Interviewer: The target is the C1q domain of human otolin-1: ARVPRSAFSAGLSKPFPPPNIPIKFEKILYNDQGNYSPVTGKFNCSIPGTYVFSYHITVRGRPARISLVAQNKKQFKSRETLYGQEIDQASLLVILKLSAGDQVWLEVSKDWNGVYVSAEDDSIFTGFLLYPEETS

The starting antibody Fv, with heavy (HC) and light (LC) chains each numbered sequentially, is: VH: EVQLVESGGGLVQPGGSLRLSCAASGFTLSSYIINWVRQAPGKGLEWVSWILLEFDVAYYADSVKGRFTISRDNAKNSLSLQMNSLRDEDTAVYYCARSDLSYHLSPLDVWGQGTTVTVSS VL: DIQMTQSPSSVSASVGDRVTITCRASQGILDGLAWYQQKPGKAPKFLIYAASNLYSGVPSRFSGSGSGTDFTLTISSLQPEDFATYYCLQGQDNTFTFGGGTKVEIK

Backbone model:
Amino acid sequence: ARVPRSAFSAGLSKPFPPPNIPIKFEKILYNDQGNYSPVTGKFNCSIPGTYVFSYHITVRGRPARISLVAQNKKQFKSRETLYGQEIDQASLLVILKLSAGDQVWLEVSKDWNGVYVSAEDDSIFTGFLLYPEETS
Amino acid sequence: EVQLVESGGGLVQPGGSLRLSCAASGFTLSSYIINWVRQAPGKGLEWVSWILLEFDVAYYADSVKGRFTISRDNAKNSLSLQMNSLRDEDTAVYYCARSDLSYHLSPLDVWGQGTTVTVSS
Amino acid sequence: DIQMTQSPSSVSASVGDRVTITCRASQGILDGLAWYQQKPGKAPKFLIYAASNLYSGVPSRFSGSGSGTDFTLTISSLQPEDFATYYCLQGQDNTFTFGGGTKVEIK
């Protein structure tokens, strides 16, 4: 029997994303099962189970307040204020139990969209299936 | 020397259109956030729009959204502000101004001298 | 939208006086405030970023303080060249919002 797989890593291609909608990570690094959509900015769960999600976001020019949204709820948040600084990073790694059809994405708050990218500064969103849900 | 120079201001009737240009010297314009800020006669400063040309990312004030478009100019190291459906309240001196990402919150560090737009019948 | 309320609208002072100008934000902006000076017929001139940091070449008689919602620009000993209108600017969101301005007049 095949081991179920679901994994993606995607990078940001433009800085200062629009707030309060999914951030589109258009630079696909890995997405072999096609569960991440760079057009919508959302991961779509096809295999129910326990998932790991992580983001590592370069922040520059403005503070950033980042929410990981799952099941239409802002589940986890992080921020970087750049208090007195030019550039820093906001990051989070979390584990979530998902059902088929659940979606996961990142947003920034309107007042804190300092999410950045350059040739030297990546911003990456990653997720993968750790264990599939046991079949009953 | 780092400079910004605006041009294209003039007299126009309500409902008309006008295209302003902002030319940079001493730095690469596309590597910075460039803003348009306006000042109505006897009034304070009002932010209009900004663009980061390298990535084609732009934002607009609600008062001008849908009517104004900021974009790369055909001229080297310059950008333009296309203003459509102009109204009396758009009468102002229009400045272009640079935001420097190396300073926290990208303040407007370099300003042009402004170009005047008058909207009247 | 974040509203910026600047006070006073004008102040008249003598050379050597200490002048204080305030800005209040309608919601918290951390240290996300800049100050600008504008003389009649001229473009604004950058003074202070991140509430309290002087821009290069700005005289040390200018200082800024505050965080959150309440911010202050102080000129410790007013000079004749300081006659101008002063503006605060918040830059926390996709848009910028200026305060209404404070005109400083020298007697």
């Amino acid at each position: 029997a095949r081991v179920p797989r679901s994994a993606f890593s995607a990078g940001l291609s433009k800085p200062f994303p629009p707030p309060n909608i999914p951030i589109k990570f258009e630079k696909i690094l890995y997405n072999d099962q096609g569960n991440y959509s760079p057009v919508t900015g959302k991961f779509n769960c096809s295999i129910p189970g326990t998932y790991v999600f992580s983001y590592h976001i370069t922040v520059r020019g403005r503070p950033a307040r980042i929410s990981l949204v799952a099941q239409n709820k802002k589940q986890f948040k992080s921020r970087e204020t750049l208090y007195g600084q030019e550039i820093d990073q906001a990051s989070l790694l979390v584990i979530l139990k998902l059902s088929a059809g659940d979606q996961v994405w990142l947003e920034v708050s309107k007042d804190w969209n300092g999410v950045y990218v350059s040739a030297e500064d990546d911003s990456i969103f990653t997720g993968f299936l750790l264990y599939p849900e046991e079949t009953s | 020397e780092v400079q910004l120079v605006e041009s294209g201001g003039g007299l126009v009737q309500p409902g008309g259109s006008l295209r302003l240009s902002c030319a940079a010297s001493g730095f690469t314009l596309s590597s910075y956030i460039i803003n348009w800020v306006r000042q109505a006669p006897g009034k304070g400063l009002e932010w209009v729009s900004w663009i980061l040309l390298e990535f084609d990312v732009a934002y607009y004030a609600d008062s001008v959204k849908g009517r104004f478009t900021i974009s790369r100019d055909n001229a080297k190291n310059s950008l333009s502000l296309q203003m459509n459906s102009l109204r009396d309240e758009d009468t102002a001196v229009y400045y272009c101004a640079r935001s420097d990402l190396s300073y926290h919150l990208s303040p407007l560090d370099v300003w042009g001298q402004g170009t005047t737009v008058t909207v009247s019948s | 939208d974040i509203q910026m309320t600047q006070s006073p609208s004008s102040v008249s002072a003598s050379v050597g006086d200490r002048v204080t100008i305030t800005c209040r934000a309608s919601q918290g902006i951390l240290d996300g405030l800049a100050w600008y000076q504008q003389k009649p017929g001229k473009a604004p001139k950058f003074l202070i970023y991140a509430a309290s940091n002087l821009y290069s070449g700005v005289p040390s008689r200018f200082s800024g303080s505050g965080s959150g919602t309440d911010f202050t620009l102080t000129i410790s000993s007013l000079q004749p060249e300081d006659f101008a209108t002063y503006y605060c600017l918040q830059g926390q969101d996709n848009t910028f919002t200026f305060g209404g301005g404070t005109k400083v007049e020298i007697k």

Designer: All the structures and binding effects here are computed, not measured.

Interviewer: The first round is LC F96Y, where the phenylalanine only grazes target R62. Which binds more strongly, the variant or its parent?

Designer: The variant is predicted to be slightly stronger and becomes the parent. The tyrosine hydrogen bonds to target R62, so the added hydroxyl probably turns a marginal contact into a useful one.

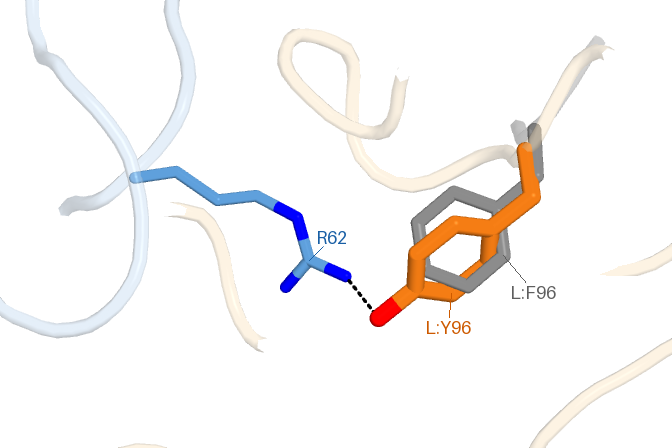
LC F96Y beside target R62, with the old side chain gray, the new one orange and the target blue. Only one of the repeated predictions is pictured each time, with dashes for its possible hydrogen bonds; the discussion ignores those that don't recur across predictions.

Interviewer: LC Q92W replaces a glutamine that lies against target P63 and W112 and hydrogen bonds to the backbone of target D111. Should it bind worse?

Designer: Yes, it is expected to, so the parent stays. Tryptophan keeps those contacts, but LC L30 loses target W112. The larger ring may crowd its neighbor.

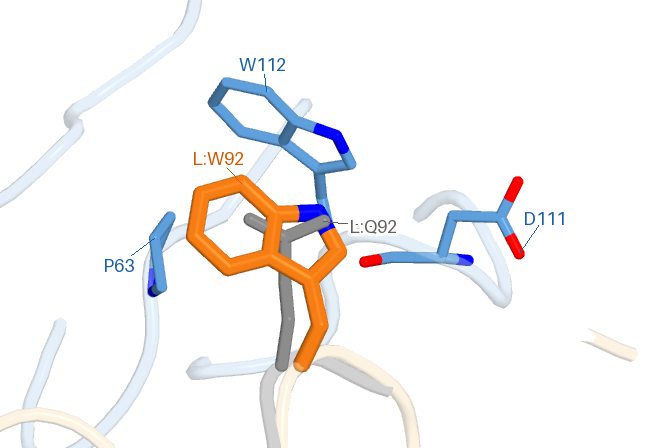
LC Q92W with target P63, D111 and W112.

Interviewer: HC S102G removes a side chain that rests on target E86. What happens to predicted affinity?

Designer: It falls sharply, and the serine stays. No reliable binding pose emerges. Glycine might make CDR-H3 too flexible, though there are no contacts to check that against.

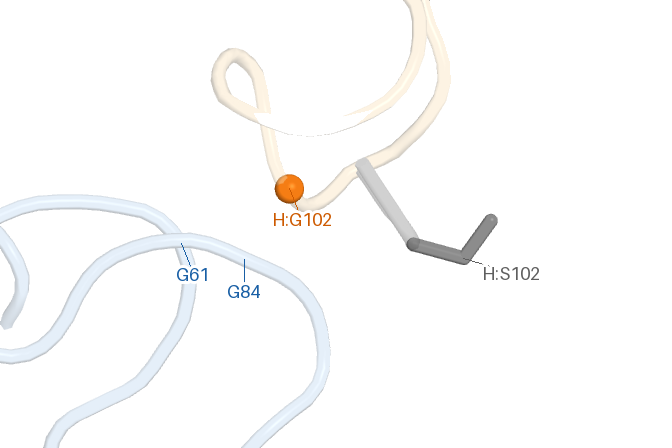
HC S102G near target G61 and G84, with the old binder overlaid on the new pose.

Interviewer: LC G91Q adds a side chain where the backbone hydrogen bonds to target R62. Is that a better binder?

Designer: No, it is predicted to be far poorer and is dropped. The binder cannot be placed with confidence. Perhaps a long polar side chain is hard to accommodate here.

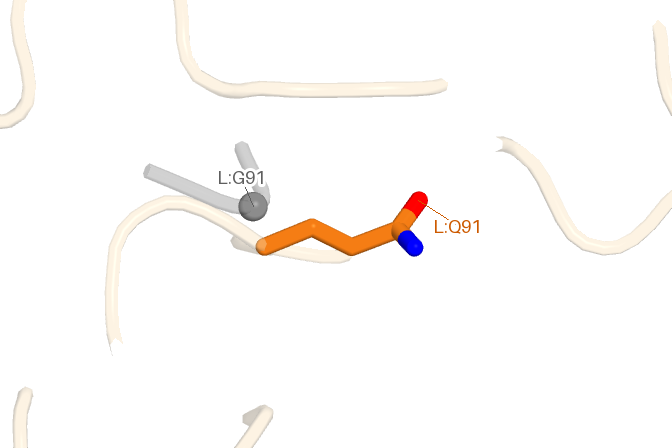
A close-up of LC G91Q.

Interviewer: LC N94 touches target F16 and N113, hydrogen bonding to the latter's backbone. True or false: LC N94Y changes binding very little.

Designer: True, as modelled, so the parent stays. Tyrosine spreads across target F16 through P19 and bonds to the backbone of target F16 and P17, but gives up the bond to target N113. The exchange may simply balance.

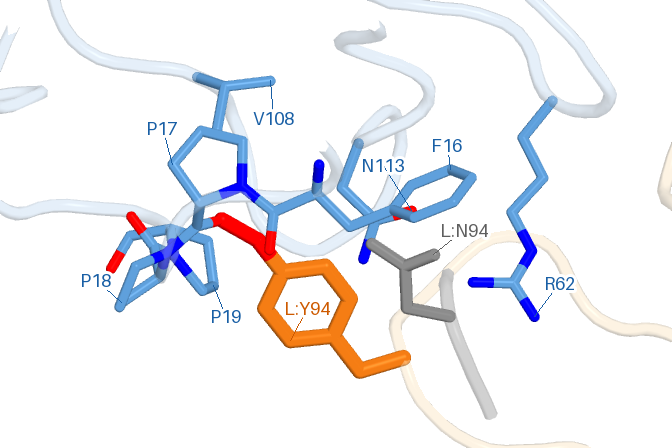
LC N94Y with target F16 through P19, R62 and N113.

Interviewer: LC D93K reverses a negative charge that sits against another, target D111. How does it rank against the parent?

Designer: They look equivalent in the predictions, and the parent is kept. Lysine forms a salt bridge with target D111 and bonds through its backbone to target R62. However, LC G91 loses its bond to that arginine and LC L30 leaves target W112, possibly cancelling the gain.

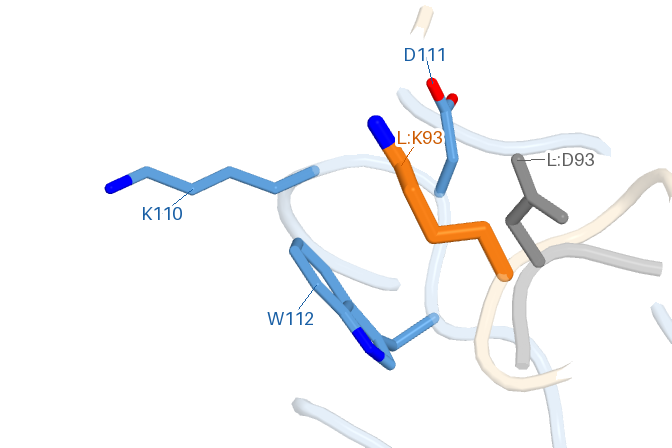
LC D93K with target K110, D111 and W112.

Interviewer: Next come HC I33L, HC S102K and LC N94Q. The isoleucine touches target F16, the serine target E86, and the asparagine target F16 and N113. Should this bind worse?

Designer: Yes, predicted binding is weaker, so none is kept. Lysine still meets target E86, but the leucine and glutamine make only glancing contacts, and LC Y96 loses its bond to target R62. A looser fit around target F16 and R62 is a plausible cause.

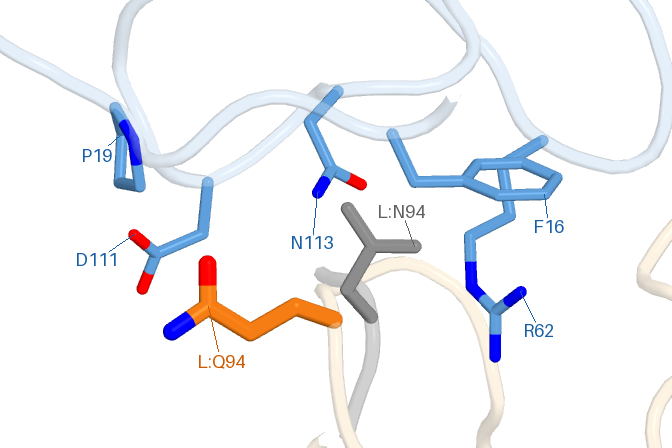
LC N94Q with target F16, P19, R62, D111 and N113.

Interviewer: Take HC S102D, HC H104D and LC Q92I. The serine meets target E86, the histidine touches target L82 and bonds to its backbone, and the glutamine contacts target P63, D111 and W112. How does predicted affinity change?

Designer: It drops steeply, and the parent stands. There is no trustworthy pose. Two new acids near target E86 might be repelled, but no single substitution can be blamed.

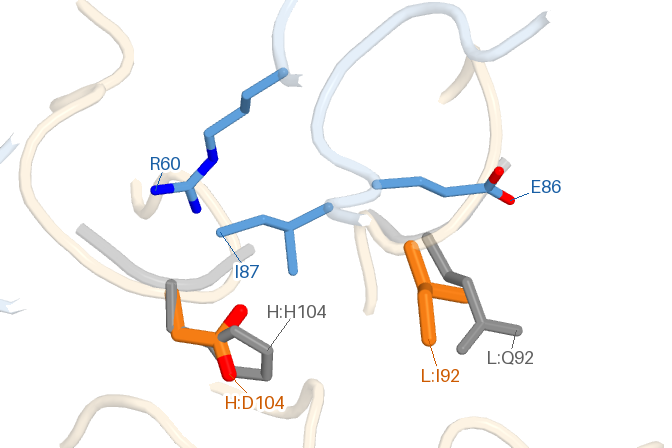
LC Q92I and HC H104D with target R60, E86 and I87, the old binder overlaid on the new pose.

Interviewer: LC L30 touches target T81 and W112, LC D31 touches target Y83, and LC Q92 bonds to target D111. Do LC L30V, D31L and Q92E make a better binder?

Designer: No, a poorer one by prediction, so they are set aside. Valine and leucine both meet target W112, but lose their predecessors' contacts with target T81 and Y83. Glutamate bonds to target R62 and W112, yet brings negative charge beside target D111, which may add to the cost.

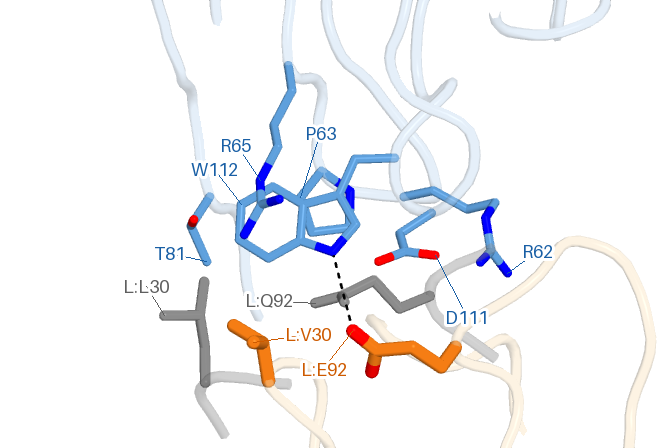
LC Q92E and L30V with target R62, P63, T81, D111 and W112.

Interviewer: LC D31I, Q92F and D93H alter the contacts with target Y83, P63, W112 and D111. True or false: binding hardly changes.

Designer: Probably false. Predicted binding seems to deteriorate, and the parent stays. Isoleucine keeps target Y83 and histidine bonds to target W112, but phenylalanine lacks the bond to target D111. LC L30 again loses target W112, perhaps crowded by an aromatic at LC 92.

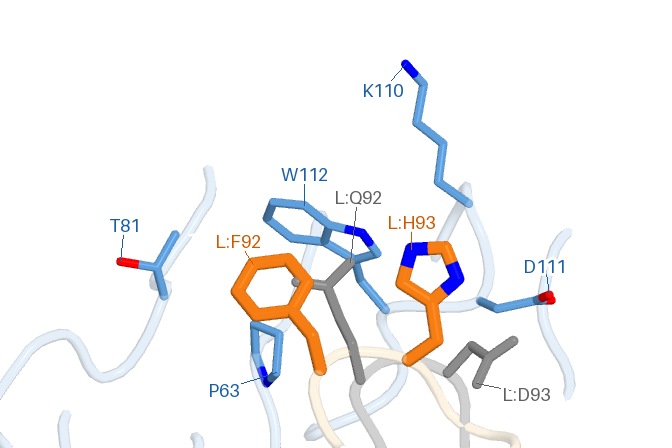
LC Q92F and D93H with target P63, D111 and W112.

Interviewer: HC L105 touches target P63 and pairs backbones with target G61. Rank HC L105Y against the parent when it comes with LC G91L and Q92I, whose old residues bond to target R62 and D111, respectively.

Designer: Neither is predicted stronger, so nothing changes. Tyrosine keeps the leucine's contacts and adds target R62, while both LC hydrogen bonds disappear, a possible trade-off. LC 91 evidently can hold a side chain in this company, so size alone doesn't explain the glutamine result there.

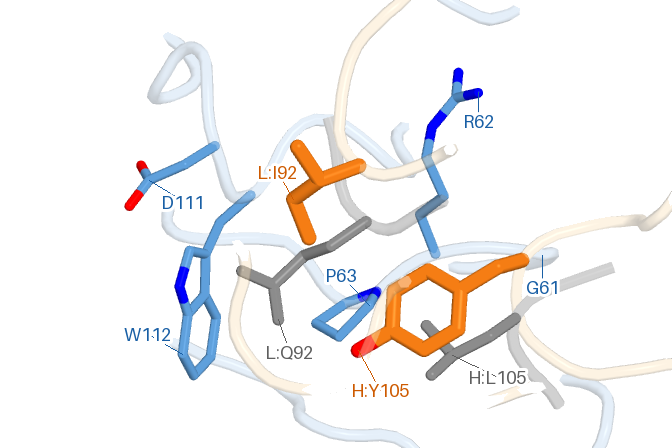
LC Q92I and HC L105Y with target G61, R62, P63, D111 and W112.

Interviewer: HC F55 lies on target K14 and P15. Should HC F55Y bind worse when joined by HC H104P and LC Q92L, which replace residues bonded to target L82 and D111?

Designer: No, it is expected to bind about the same, and the parent remains. Tyrosine keeps the ring's contacts, proline meets target G84, and leucine covers target P63 and W112. Both hydrogen bonds go, suggesting neither is essential.

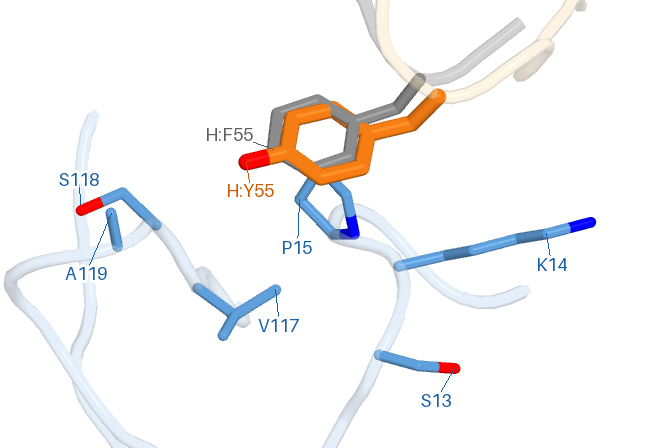
HC F55Y with target S13, K14, P15 and V117 through A119.

Interviewer: Now HC F55Y, on target K14 and P15, comes with LC Q92I and D93S, where both old residues contact target D111. Describe the change in predicted affinity.

Designer: It rises slightly, and all three enter the parent. Tyrosine holds the same contacts, and isoleucine rests on target P63 and W112. Serine touches target D111, and its backbone takes over the bond to target R62 from LC G91. Relieving charge repulsion may help, although lysine at LC 93 brings no gain alone.

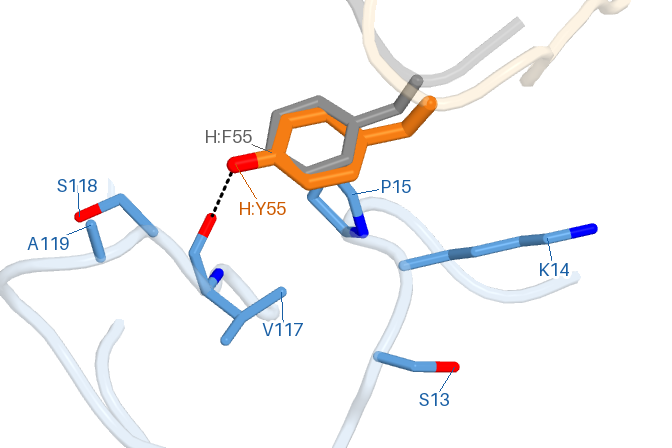
HC F55Y beside target K14, P15, V117 and S118.

Interviewer: HC Y55A removes that ring from target K14 and P15. Is this the better binder?

Designer: No, it is predicted to be much poorer, so tyrosine stays. No dependable pose is found. Since phenylalanine and tyrosine both serve here, a broad ring against proline and the lysine's hydrocarbon stem is probably what matters.

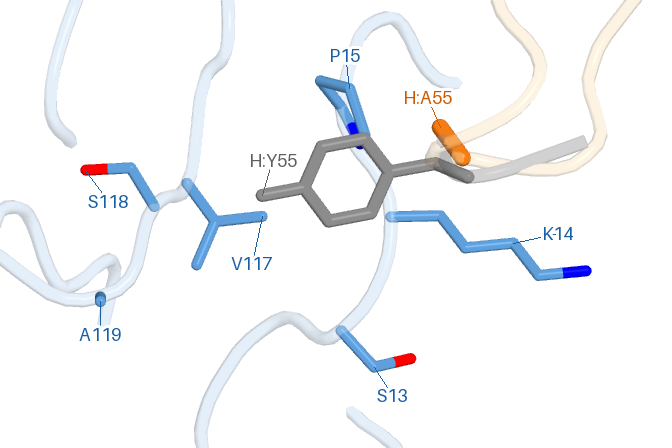
HC Y55A with target S13, K14, P15 and V117 through A119.

Interviewer: LC L30 touches target T81 and W112, LC I92 touches target P63 and W112, and LC N94 bonds to target N113. True or false: LC L30I, I92V and N94Y make little difference.

Designer: True, by prediction, and the parent is retained. Isoleucine adds target Y83, valine keeps both partners, and tyrosine reaches target P19 and pairs backbones with target D111. Losses elsewhere, including HC Y55 against target K14, may offset that.

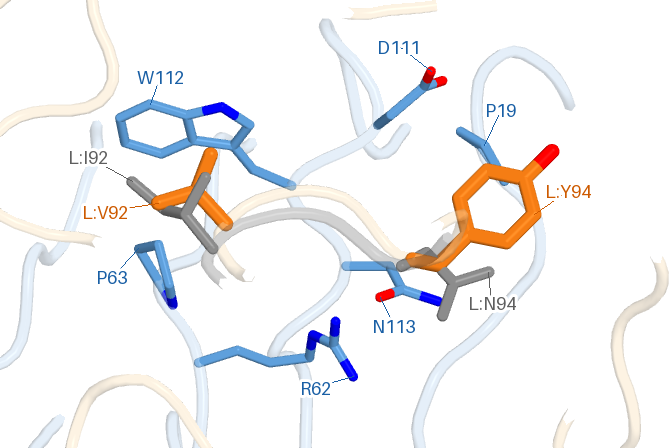
LC N94Y and I92V with target P19, P63, D111, W112 and N113.

Interviewer: Consider HC D100S, HC S102G and LC I92Q. The aspartate has no stable target contact, the serine brushes target R60 and E86, and the isoleucine sits on target P63 and W112. Which is stronger, variant or parent?

Designer: The parent, by a wide predicted margin, so it stays. The substituted positions keep similar contacts, which explains little, although HC H104 leaves target L82 and G84. A loosened CDR-H3 would fit the result for HC S102G alone.

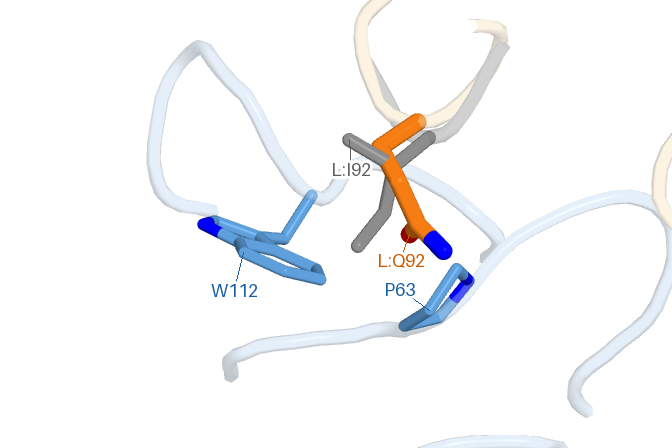
LC I92Q with target P63 and W112.

Interviewer: HC S102D changes that serine near target R60 and E86, HC L105Y a leucine on target P63, and LC L33V a residue without lasting target contact. Should the combination bind worse?

Designer: No, it is predicted to bind better and becomes the parent. Aspartate forms a salt bridge with target R60 despite nearby target E86. Tyrosine keeps target P63 and pairs backbones with target G61. Both may contribute, but neither is isolated, and each appears earlier in a combination that does not improve.

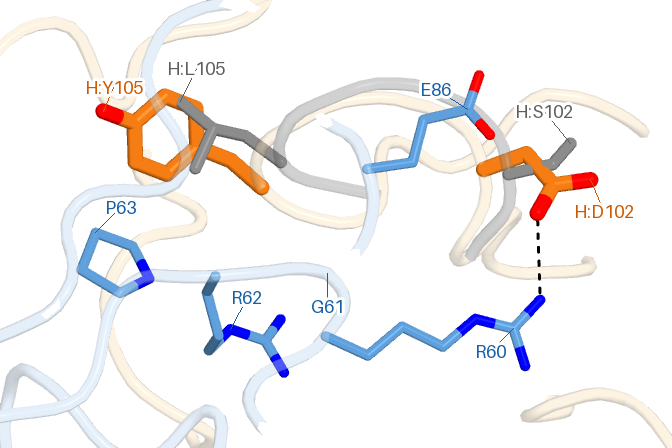
HC L105Y and S102D with target R60, G61, R62, P63 and E86.

Interviewer: HC S106 skims target G61 and R62, LC L30 now touches target P63 and W112, and LC N94 touches target N113. What do HC S106D, LC L30I and LC N94Y do to predicted affinity?

Designer: It falls, so the parent holds. Aspartate forms a salt bridge with target R62, isoleucine meets target T81 and W112, and tyrosine reaches target P19 and D111. But HC L101 loses target F16 and R60, and that packing may be worth more than the new charge pair.

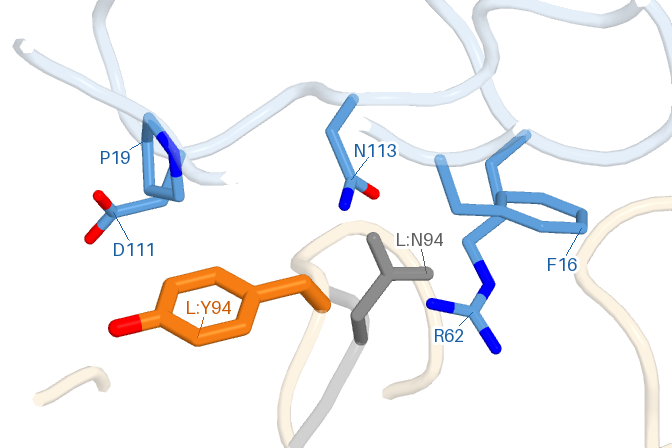
LC N94Y with target F16, P19, R62, D111 and N113.

Interviewer: Which design is best overall?

Designer: The one carrying HC F55Y, S102D and L105Y with LC L33V, Q92I, D93S and F96Y. It is predicted to bind far better than the start, with moderate confidence in its interface.

Its sequence is: VH: EVQLVESGGGLVQPGGSLRLSCAASGFTLSSYIINWVRQAPGKGLEWVSWILLEYDVAYYADSVKGRFTISRDNAKNSLSLQMNSLRDEDTAVYYCARSDLDYHYSPLDVWGQGTTVTVSS VL: DIQMTQSPSSVSASVGDRVTITCRASQGILDGVAWYQQKPGKAPKFLIYAASNLYSGVPSRFSGSGSGTDFTLTISSLQPEDFATYYCLQGISNTYTFGGGTKVEIK

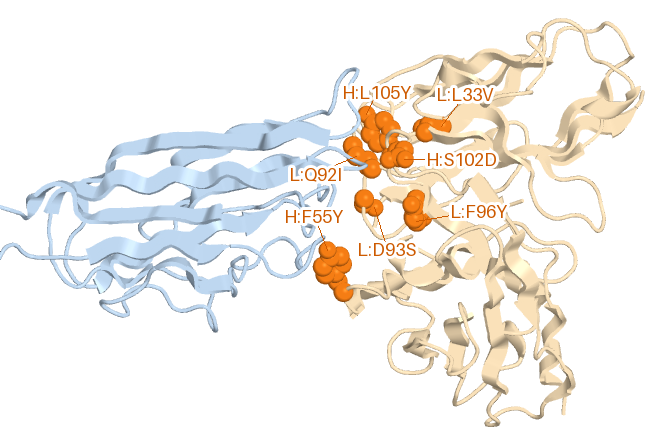
The final complex, with the target pale blue, the binder pale orange and side chains that differ from the start as orange spheres.

Interviewer: What does this target want from a binder?

Designer: The predictions favor hydrophobic cover for target F16, supplied by HC I33, W50, L52 and L101, and an aromatic ring at HC 55 over target K14 and P15. Target R60 through P63 takes a mix of polar bonds and packing. Tyrosine at LC 96, bonded to target R62, helps slightly on its own. Aspartate at HC 102 facing target R60 and tyrosine at HC 105 over target P63 are supported only in combination, as are a modest aliphatic residue at LC 92 against target W112 and a small neutral one at LC 93 beside target D111.

They disfavor glycine at HC 102, alanine at HC 55, glutamine at LC 91 and tryptophan at LC 92, with weaker evidence against phenylalanine or glutamate there. Extra contacts and salt bridges do not reliably raise predicted affinity, so weigh each against what the neighboring residues lose.